# A minibinder against a NERD domain protein

The target is a NERD domain-containing protein from Nocardioides.

Target sequence: MAELAATDVDLVIERALADLPFDDWQVVDTRGAAKGLRADFVVVGPPGVFVIECGVPHVKDRARAKQLMRLLDAAHGVADLAGVRRDEVHPVLCLTGAEPEDSWNRGVTVCGTVNLADTLVFKRDRLERAEVVAAAATLDKALLAAAGRGKHRA

Starting binder sequence: DIYFAILRFLRKFPPELRAVFREAKAAFRRRARRSGRRFFFDDDDDDDNFFFFLLLLALSRKLQ

The two are predicted to dock like this:
Amino acid sequence: MAELAATDVDLVIERALADLPFDDWQVVDTRGAAKGLRADFVVVGPPGVFVIECGVPHVKDRARAKQLMRLLDAAHGVADLAGVRRDEVHPVLCLTGAEPEDSWNRGVTVCGTVNLADTLVFKRDRLERAEVVAAAATLDKALLAAAGRGKHRA
Amino acid sequence: DIYFAILRFLRKFPPELRAVFREAKAAFRRRARRSGRRFFFDDDDDDDNFFFFLLLLALSRKLQ
Repeated sequence: MAELAATDVDLVIERALADLPFDDWQVVDTRGAAKGLRADFVVVGPPGVFVIECGVPHVKDRARAKQLMRLLDAAHGVADLAGVRRDEVHPVLCLTGAEPEDSWNRGVTVCGTVNLADTLVFKRDRLERAEVVAAAATLDKALLAAAGRGKHRA
Repeated sequence: DIYFAILRFLRKFPPELRAVFREAKAAFRRRARRSGRRFFFDDDDDDDNFFFFLLLLALSRKLQ
């Protein structure tokens, strides 16, 4: 199974930050926060909480299915942490190095890096601005608490 | 599904124009909030979703 380098994920996050209308959106970097969280970052906006994993396009069907199931489970965990409903959380697999047709597979939206911002922005709105800010703040606190038992940095 | 129809529509445009459409949605949301209306996509209001898609189509024609 191919793995993404940490710098490839940084580029996806940087692109998302550049492309989102940040009056309405909050980005939560999860890479160092929670050991059990199988997501690279979380974005909170009017459509809800997006739990995003970056991946490579050419993966065997069985490995892809496991990846999607784990990401869906991670999204449900994030919903619990953020205090939002499960229909307000959206798992996304963002494939680097390819521009796949936008699709829905096993409850997960699949897209490429070029259209990630569109995938997020054009999802149906569900949260008011205050709810976005509150969910992001709650996640920040929850992920920091989980990280406090993880790897320590000087 | 309106969501995936919008995404397929947007893929026909270069990234610069997609950015314009994202800002148009943000502006559309801000206008609806100031009027006190829930003019956004929700489960009971499929007409508002369709209306927004029609605005995207109209904007795309002006940009071309």

Every structure and effect on binding described here is a computed estimate, not a measurement.

## The binder's three helices

The starting binder serves as the template. The first candidate puts leucine in place of its Phe53, a helix 3 residue with no steady target contact. The ranking is essentially unchanged, and the template stays. Leucine makes no steady contact either, which probably explains the indifference.

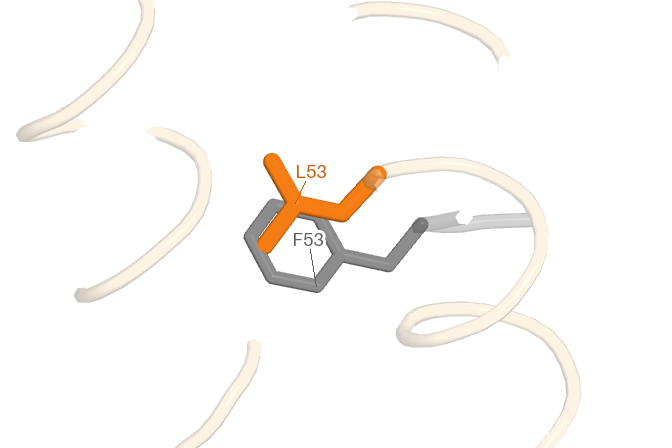
Leucine in place of Phe53, with the old side chain gray and the new one orange; target residues, blue elsewhere, are too distant to appear. Only one of the repeated predictions is pictured each time, with dashes for its possible hydrogen bonds; the description keeps to bonds found in a majority of the models.

Next comes arginine in place of Tyr3, which hydrogen-bonds to the target's Thr119 backbone and rests against its Phe122 and Lys123. With it come leucines in place of Phe21 and Ala26, and asparagine in place of Arg38; these lie near the target's Phe122, Pro21 and Glu128, respectively. The candidate ranks far lower, with no reliable placement on the target. Arg3 might be repelled by the target's Lys123 and Arg124, but no single mutation can be blamed.

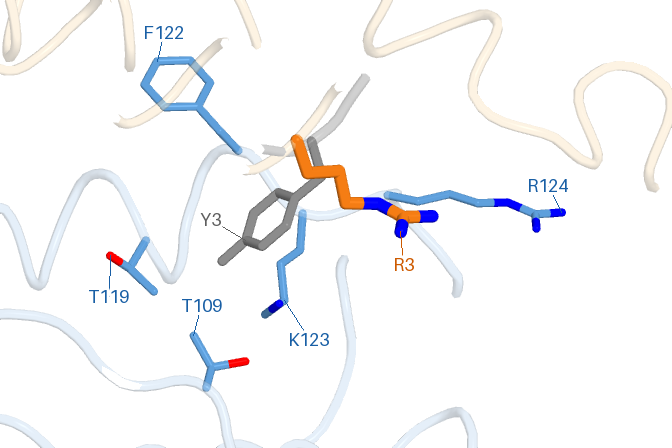
Arginine in place of Tyr3, near the target's Thr119, Phe122, Lys123 and Arg124.

In helix 1, Arg11 forms a salt bridge with the target's Asp102 and a hydrogen bond to its Pro100 backbone. A candidate puts leucine in place of Arg11, the marginal Phe21 and Phe53, and glutamate in place of Ser60, which makes no steady contact. Predicted affinity hardly moves, so the template stands. Leu11 settles against the target's Pro100 and Asn115, suggesting that nonpolar contact can substitute for the salt bridge.

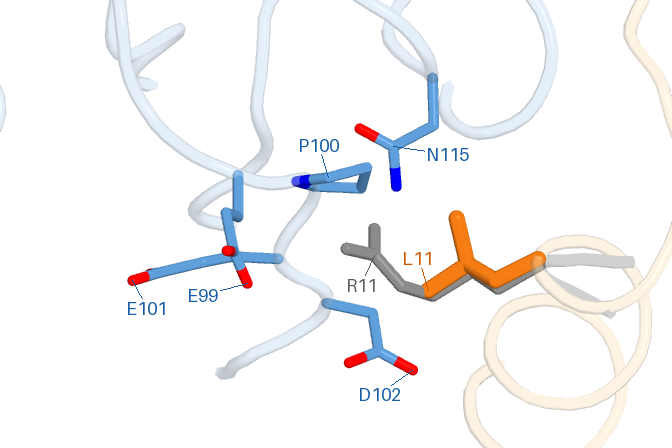
Leucine in place of Arg11, beside the target's Pro100, Asp102 and Asn115.

## Helix 2, the loop and helix 1

Leucine in place of Arg11 returns, with arginine in place of Lys25, proline in place of Phe39 and arginine in place of Phe40. Lys25 contacts the target's Val121, Phe122, Lys123 and Asp125; in the loop, Phe39 has no steady partner and Phe40 leans on Asp125. This candidate ranks higher and becomes the template. Arg25 keeps the salt bridge to Asp125, Pro39 lies against the target's Asp125 and Arg126, and Arg40 pairs with its Glu88 and Glu131. Reaching that acidic patch plausibly helps, although this comparison cannot divide the credit.

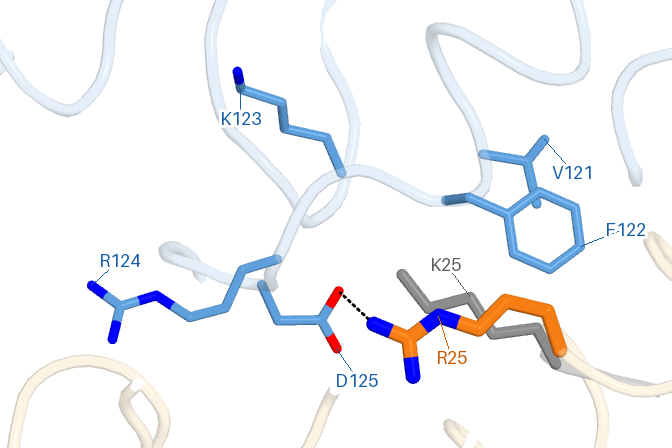
Arginine in place of Lys25, with the target's Val121 through Asp125.

Now histidine stands in place of Leu7, lysine of Arg8, methionine of Leu11 and glutamate of Ala26. Leu7 touches the target's Asp102, Asp118 and Thr119, Arg8 grazes Asp102, Leu11 meets Pro100 and Asn115, and Ala26 sits on Pro21. The set is predicted to destabilize the complex and is dropped. His7 hydrogen-bonds to Asp102 but leaves Asp118, Met11 leaves Pro100, and Glu26 approaches the target's Asp24. Lost packing and repulsion between like charges may outweigh the new contacts.

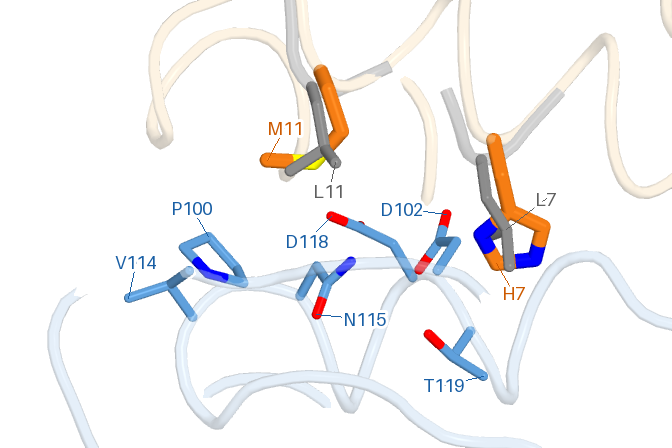
Histidine and methionine in place of Leu7 and Leu11, near the target's Asp102, Asn115, Asp118 and Thr119.

## Around the target's Phe122 and Arg124

Glutamate in place of Tyr3 removes the ring that contacts the target's Thr119, Phe122 and Lys123. The candidate ranks level with the template and is not kept. Glu3 stays against Lys123 and engages the target's Arg124 through a salt bridge and a backbone hydrogen bond, apparently an even trade.

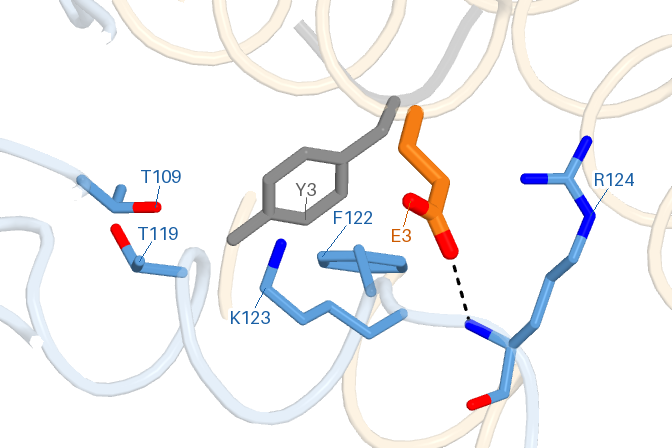
Glutamate in place of Tyr3, among the target's Thr119, Phe122, Lys123 and Arg124.

Another single mutation puts glutamate in place of Asn49, a helix 3 residue that only brushes the target's Arg124. Predicted affinity is higher, and this becomes the template. Glu49 rests against Arg124, while the binder's Arg25 swaps its Asp125 salt bridge for a hydrogen bond to the target's Lys123 backbone. A negative charge probably suits the basic surroundings, though Glu49 shows no salt bridge.

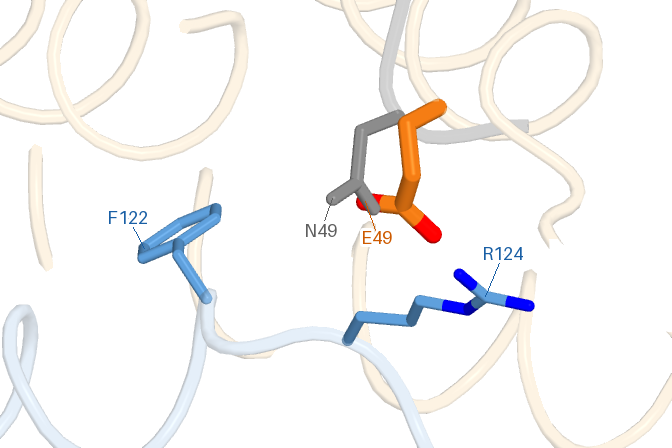
Glutamate in place of Asn49, with the target's Phe122 and Arg124.

## The charged residues of helix 2 and the loop

The binder's Arg22 lies across the target's Ala117, Val121 and Phe122 and pairs with its Asp118. A candidate carries asparagine in place of Arg22, threonine of Arg37, asparagine of Asp43 and leucine of Asp44. Arg37 has no steady partner, Asp43 makes a backbone hydrogen bond to the target's Arg124, and Asp44 skims that residue. It ranks far lower, and its position on the target is uncertain. Position 22 is the leading suspect, since asparagine has neither arginine's reach nor its charge.

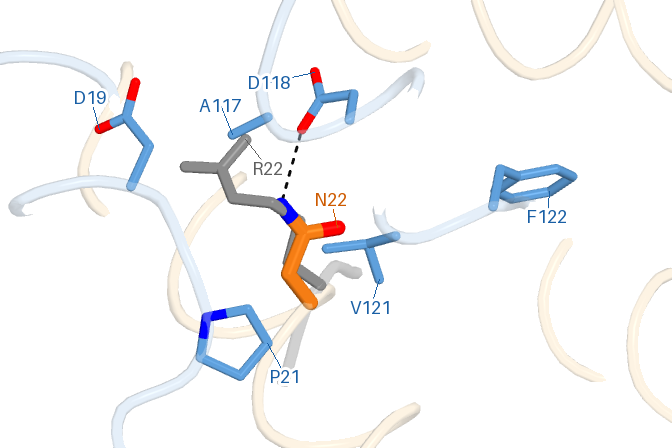
Asparagine in place of Arg22, near the target's Ala117, Asp118, Val121 and Phe122.

Consider phenylalanine in place of Leu10, glutamine in place of Leu11 and lysine in place of Arg40. Leu10 touches the target's Asp118 and Phe122, Leu11 its Pro100, Asp102 and Asn115, and Arg40 bridges its Glu88 and Glu131. Predicted affinity falls sharply, and the template stays. Phe10 keeps only Phe122, Gln11 hardly reaches its neighbors, and Lys40 finds no steady partner. Lysine retains the charge, so arginine's longer reach and broad tip may matter.

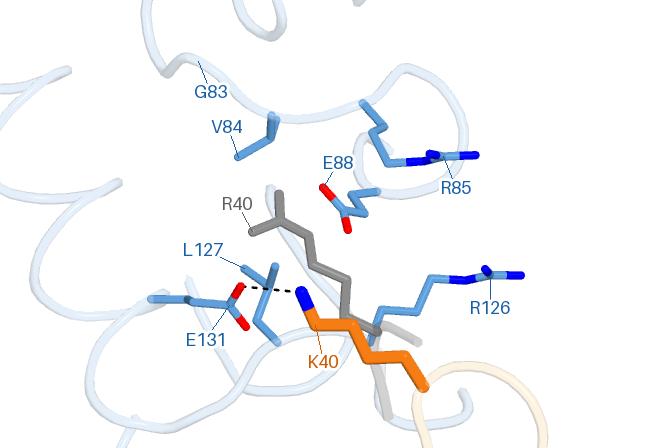
Lysine in place of Arg40, with the target's Glu88, Arg126 and Glu131.

Serine in place of Arg40 alters only the residue paired with the target's Glu88 and Glu131. The candidate ranks lower and is discarded. Short, neutral Ser40 merely grazes the target's Asp125 and Arg126, which points to a real contribution from the arginine's salt bridges.

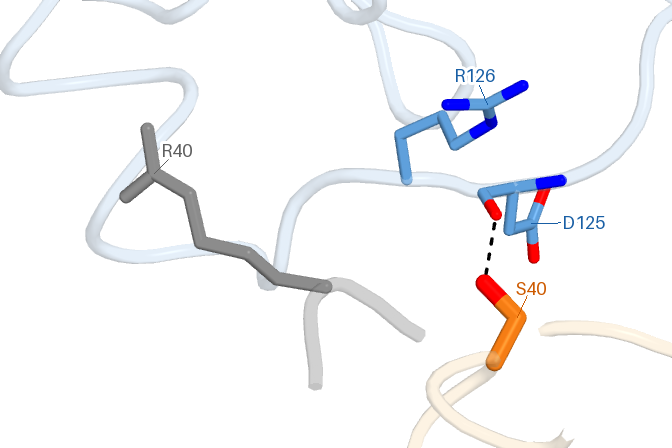
Serine in place of Arg40, near the target's Asp125 and Arg126, with the old binder laid onto the new pose.

## The nonpolar contacts and their borders

The next mutations are phenylalanine in place of Tyr3, leucine of Glu23 and asparagine of Phe52. Tyr3 hydrogen-bonds to the target's Thr119, Glu23 lightly touches its Pro21 and Phe22, and Phe52 meets its Phe122. Together they are predicted to destabilize the complex greatly and are rejected. Phe3 keeps the packing without the hydrogen bond, Leu23 and Asn52 have no steady partners, and the binder's Glu49 leaves the target's Arg124. Since Glu3 also gave up the Thr119 bond without an overall cost, losing the Phe52 ring seems the likelier cause.

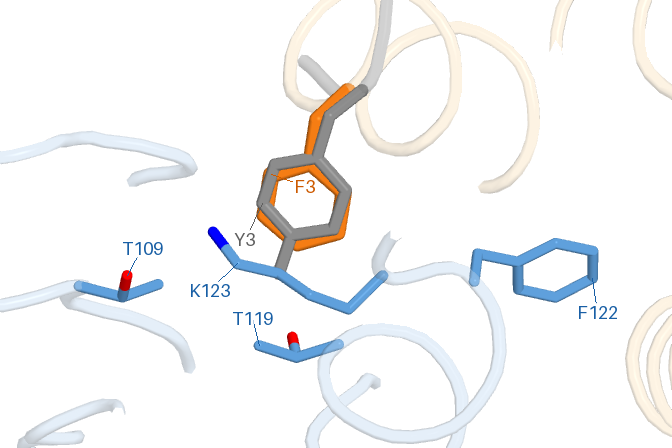
Phenylalanine in place of Tyr3, beside the target's Thr119, Phe122 and Lys123.

Isoleucine in place of Phe21 and glycine in place of Arg30, residues that just reach the target's Phe122 and Asp23, accompany leucine in place of the salt-bridging Arg40. The ranking is far lower, so the template holds. The binder shifts: Ile21 meets Phe122 but Arg22 leaves it, and Gly30 and Leu40 lack steady contacts. Leucine cannot pair with glutamates, and glycine may also loosen helix 2.

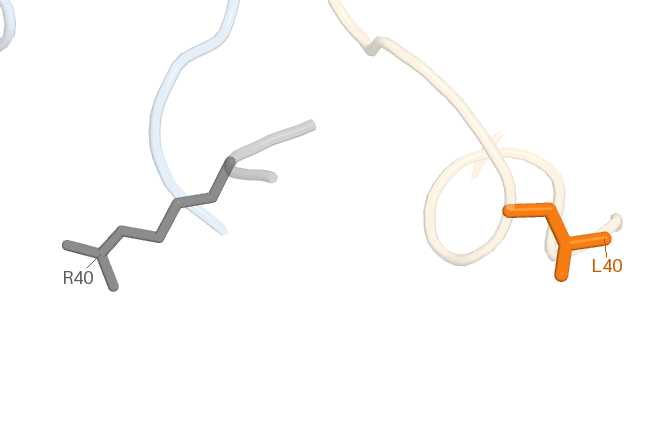
Leucine in place of Arg40, with the old binder laid onto the new pose and no target residue near enough to draw.

Here methionine stands in place of Phe4, lysine of Arg18, methionine of Arg30 and tyrosine of Asp45. Phe4 lies along the target's Asp102, Ser103 and Trp104, and Arg18 bonds to its Val114 backbone and Asp118. Arg30 and Asp45 only skim the target's Asp23 and Arg124. This candidate ranks far lower and has no dependable binding position. Disturbing the Arg18 bonds could be responsible, but so could the other mutations.

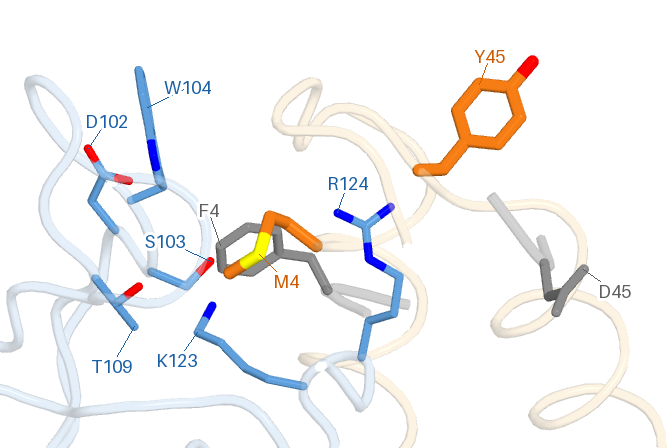
Methionine and tyrosine in place of Phe4 and Asp45, near the target's Asp102, Trp104 and Arg124.

## Helix 1, the loop and the start of helix 2

Methionine goes in place of Leu10, which sits against the target's Asp118 and Phe122. Predicted affinity is about the same, and the template remains. Met10 keeps both partners, probably because it resembles leucine in size and hydrophobicity.

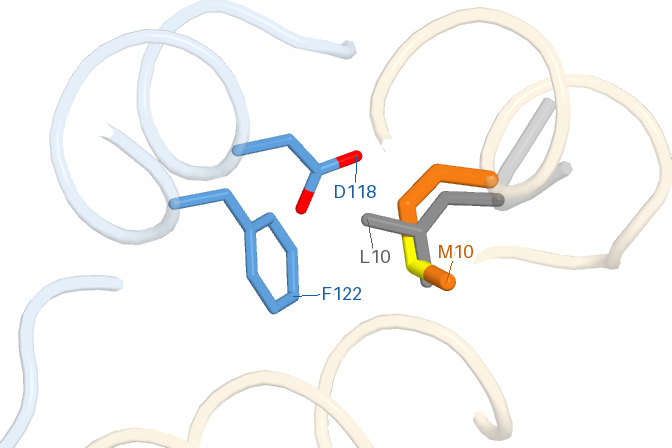
Methionine in place of Leu10, with the target's Asp118 and Phe122.

Glutamate in place of Tyr3 reappears, with valine in place of Leu10 and glycine in place of Asp43. The old residues contact the target's Thr119, Phe122 and Lys123, its Asp118 and Phe122, and its Arg124, respectively. The combination is predicted to stabilize the complex and becomes the template. Glu3 now forms salt bridges with the target's Lys123, Arg124 and Arg126, Val10 keeps Phe122, and Gly43 has no steady contact. Glu3 alone made no difference on an earlier template, so the gain may depend on its companions.

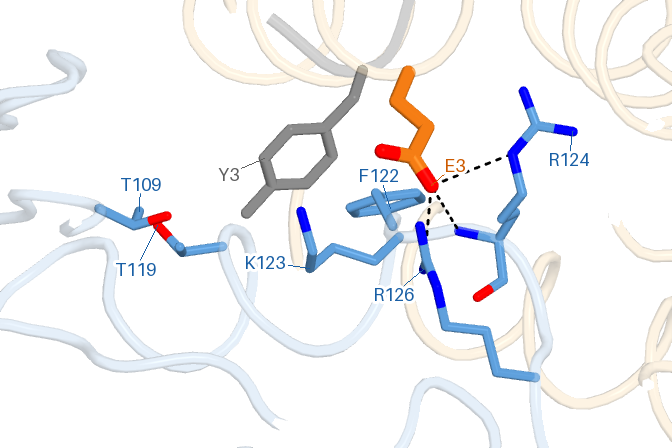
Glutamate in place of Tyr3, with the target's Lys123, Arg124 and Arg126.

On this template, glutamine goes in place of Arg40, still paired with the target's Glu88 and Glu131. The candidate ranks lower and is set aside. Gln40 makes no steady contact, and the binder's Pro39 leaves the target's Leu127. Polarity without charge appears insufficient here.

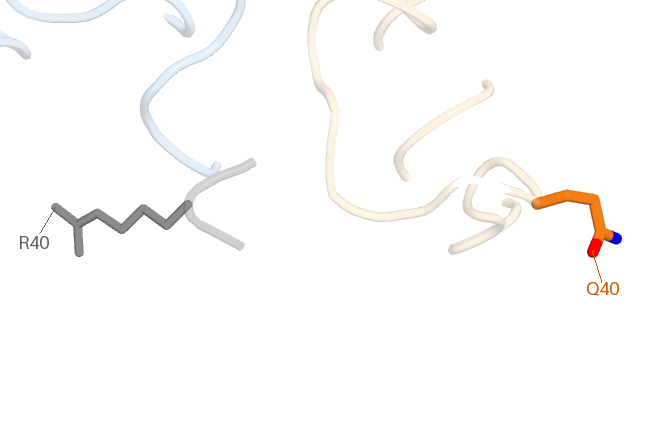
Glutamine in place of Arg40, with the old binder laid onto the new pose and no target residue in range.

A further candidate has lysine in place of Arg18, tyrosine of Asp44 and methionine of Phe52. Arg18 holds the target's Val114 and Asp118, Asp44 brushes its Arg124, and Phe52 touches its Phe122. Predicted affinity is far lower, with no trustworthy arrangement of the complex. Positions 18 and 52 both figure in earlier large losses, but neither is ever changed alone.

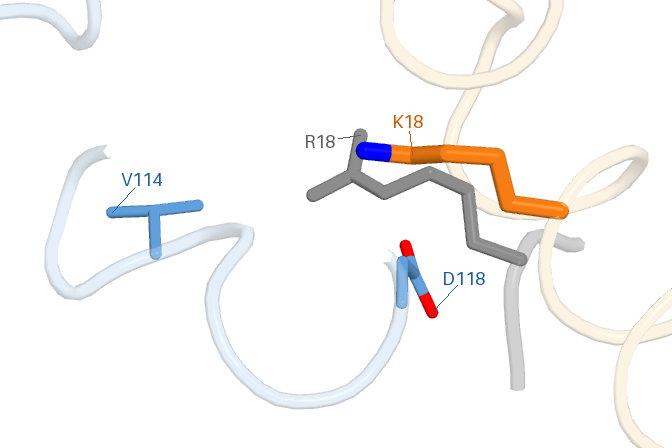
Lysine in place of Arg18, beside the target's Val114 and Asp118.

## The whole interface

The best design is the template carrying Glu3, Val10, Leu11, Arg25, Pro39, Arg40, Gly43 and Glu49. It ranks far higher than the start, and its interface is confidently predicted.

Final binder sequence: DIEFAILRFVLKFPPELRAVFREARAAFRRRARRSGRRPRFDGDDDDDEFFFFLLLLALSRKLQ

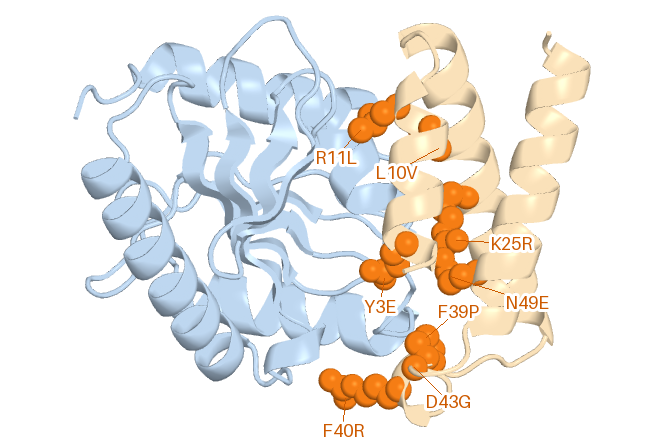
The final complex, with the target pale blue, the binder pale orange and side chains differing from the start as orange spheres.

The predictions favor a nonpolar cluster around the target's Phe122, supplied by the binder's Ile6, Val10, Phe21 and Phe52, with Leu7 and Leu11 nearby. Along helix 2 they favor arginines: Arg18 and Arg22 pair with the target's Asp118, Arg25 and Arg29 bond to the backbone around its Lys123, and Arg30 and Arg33 reach its Asp23. Much of this rests on modelled contacts and grouped mutations.

Single mutations give firmer support to arginine at binder position 40, facing the target's Glu88 and Glu131, and to glutamate at 49, against its Arg124. Glutamate at 3 also suits that basic stretch, at least in combination. The predictions argue against replacing Arg40 and, more tentatively, against shortening Arg18 or Arg22, removing the Phe52 ring, or placing a positive charge at position 3 or a negative one at 26.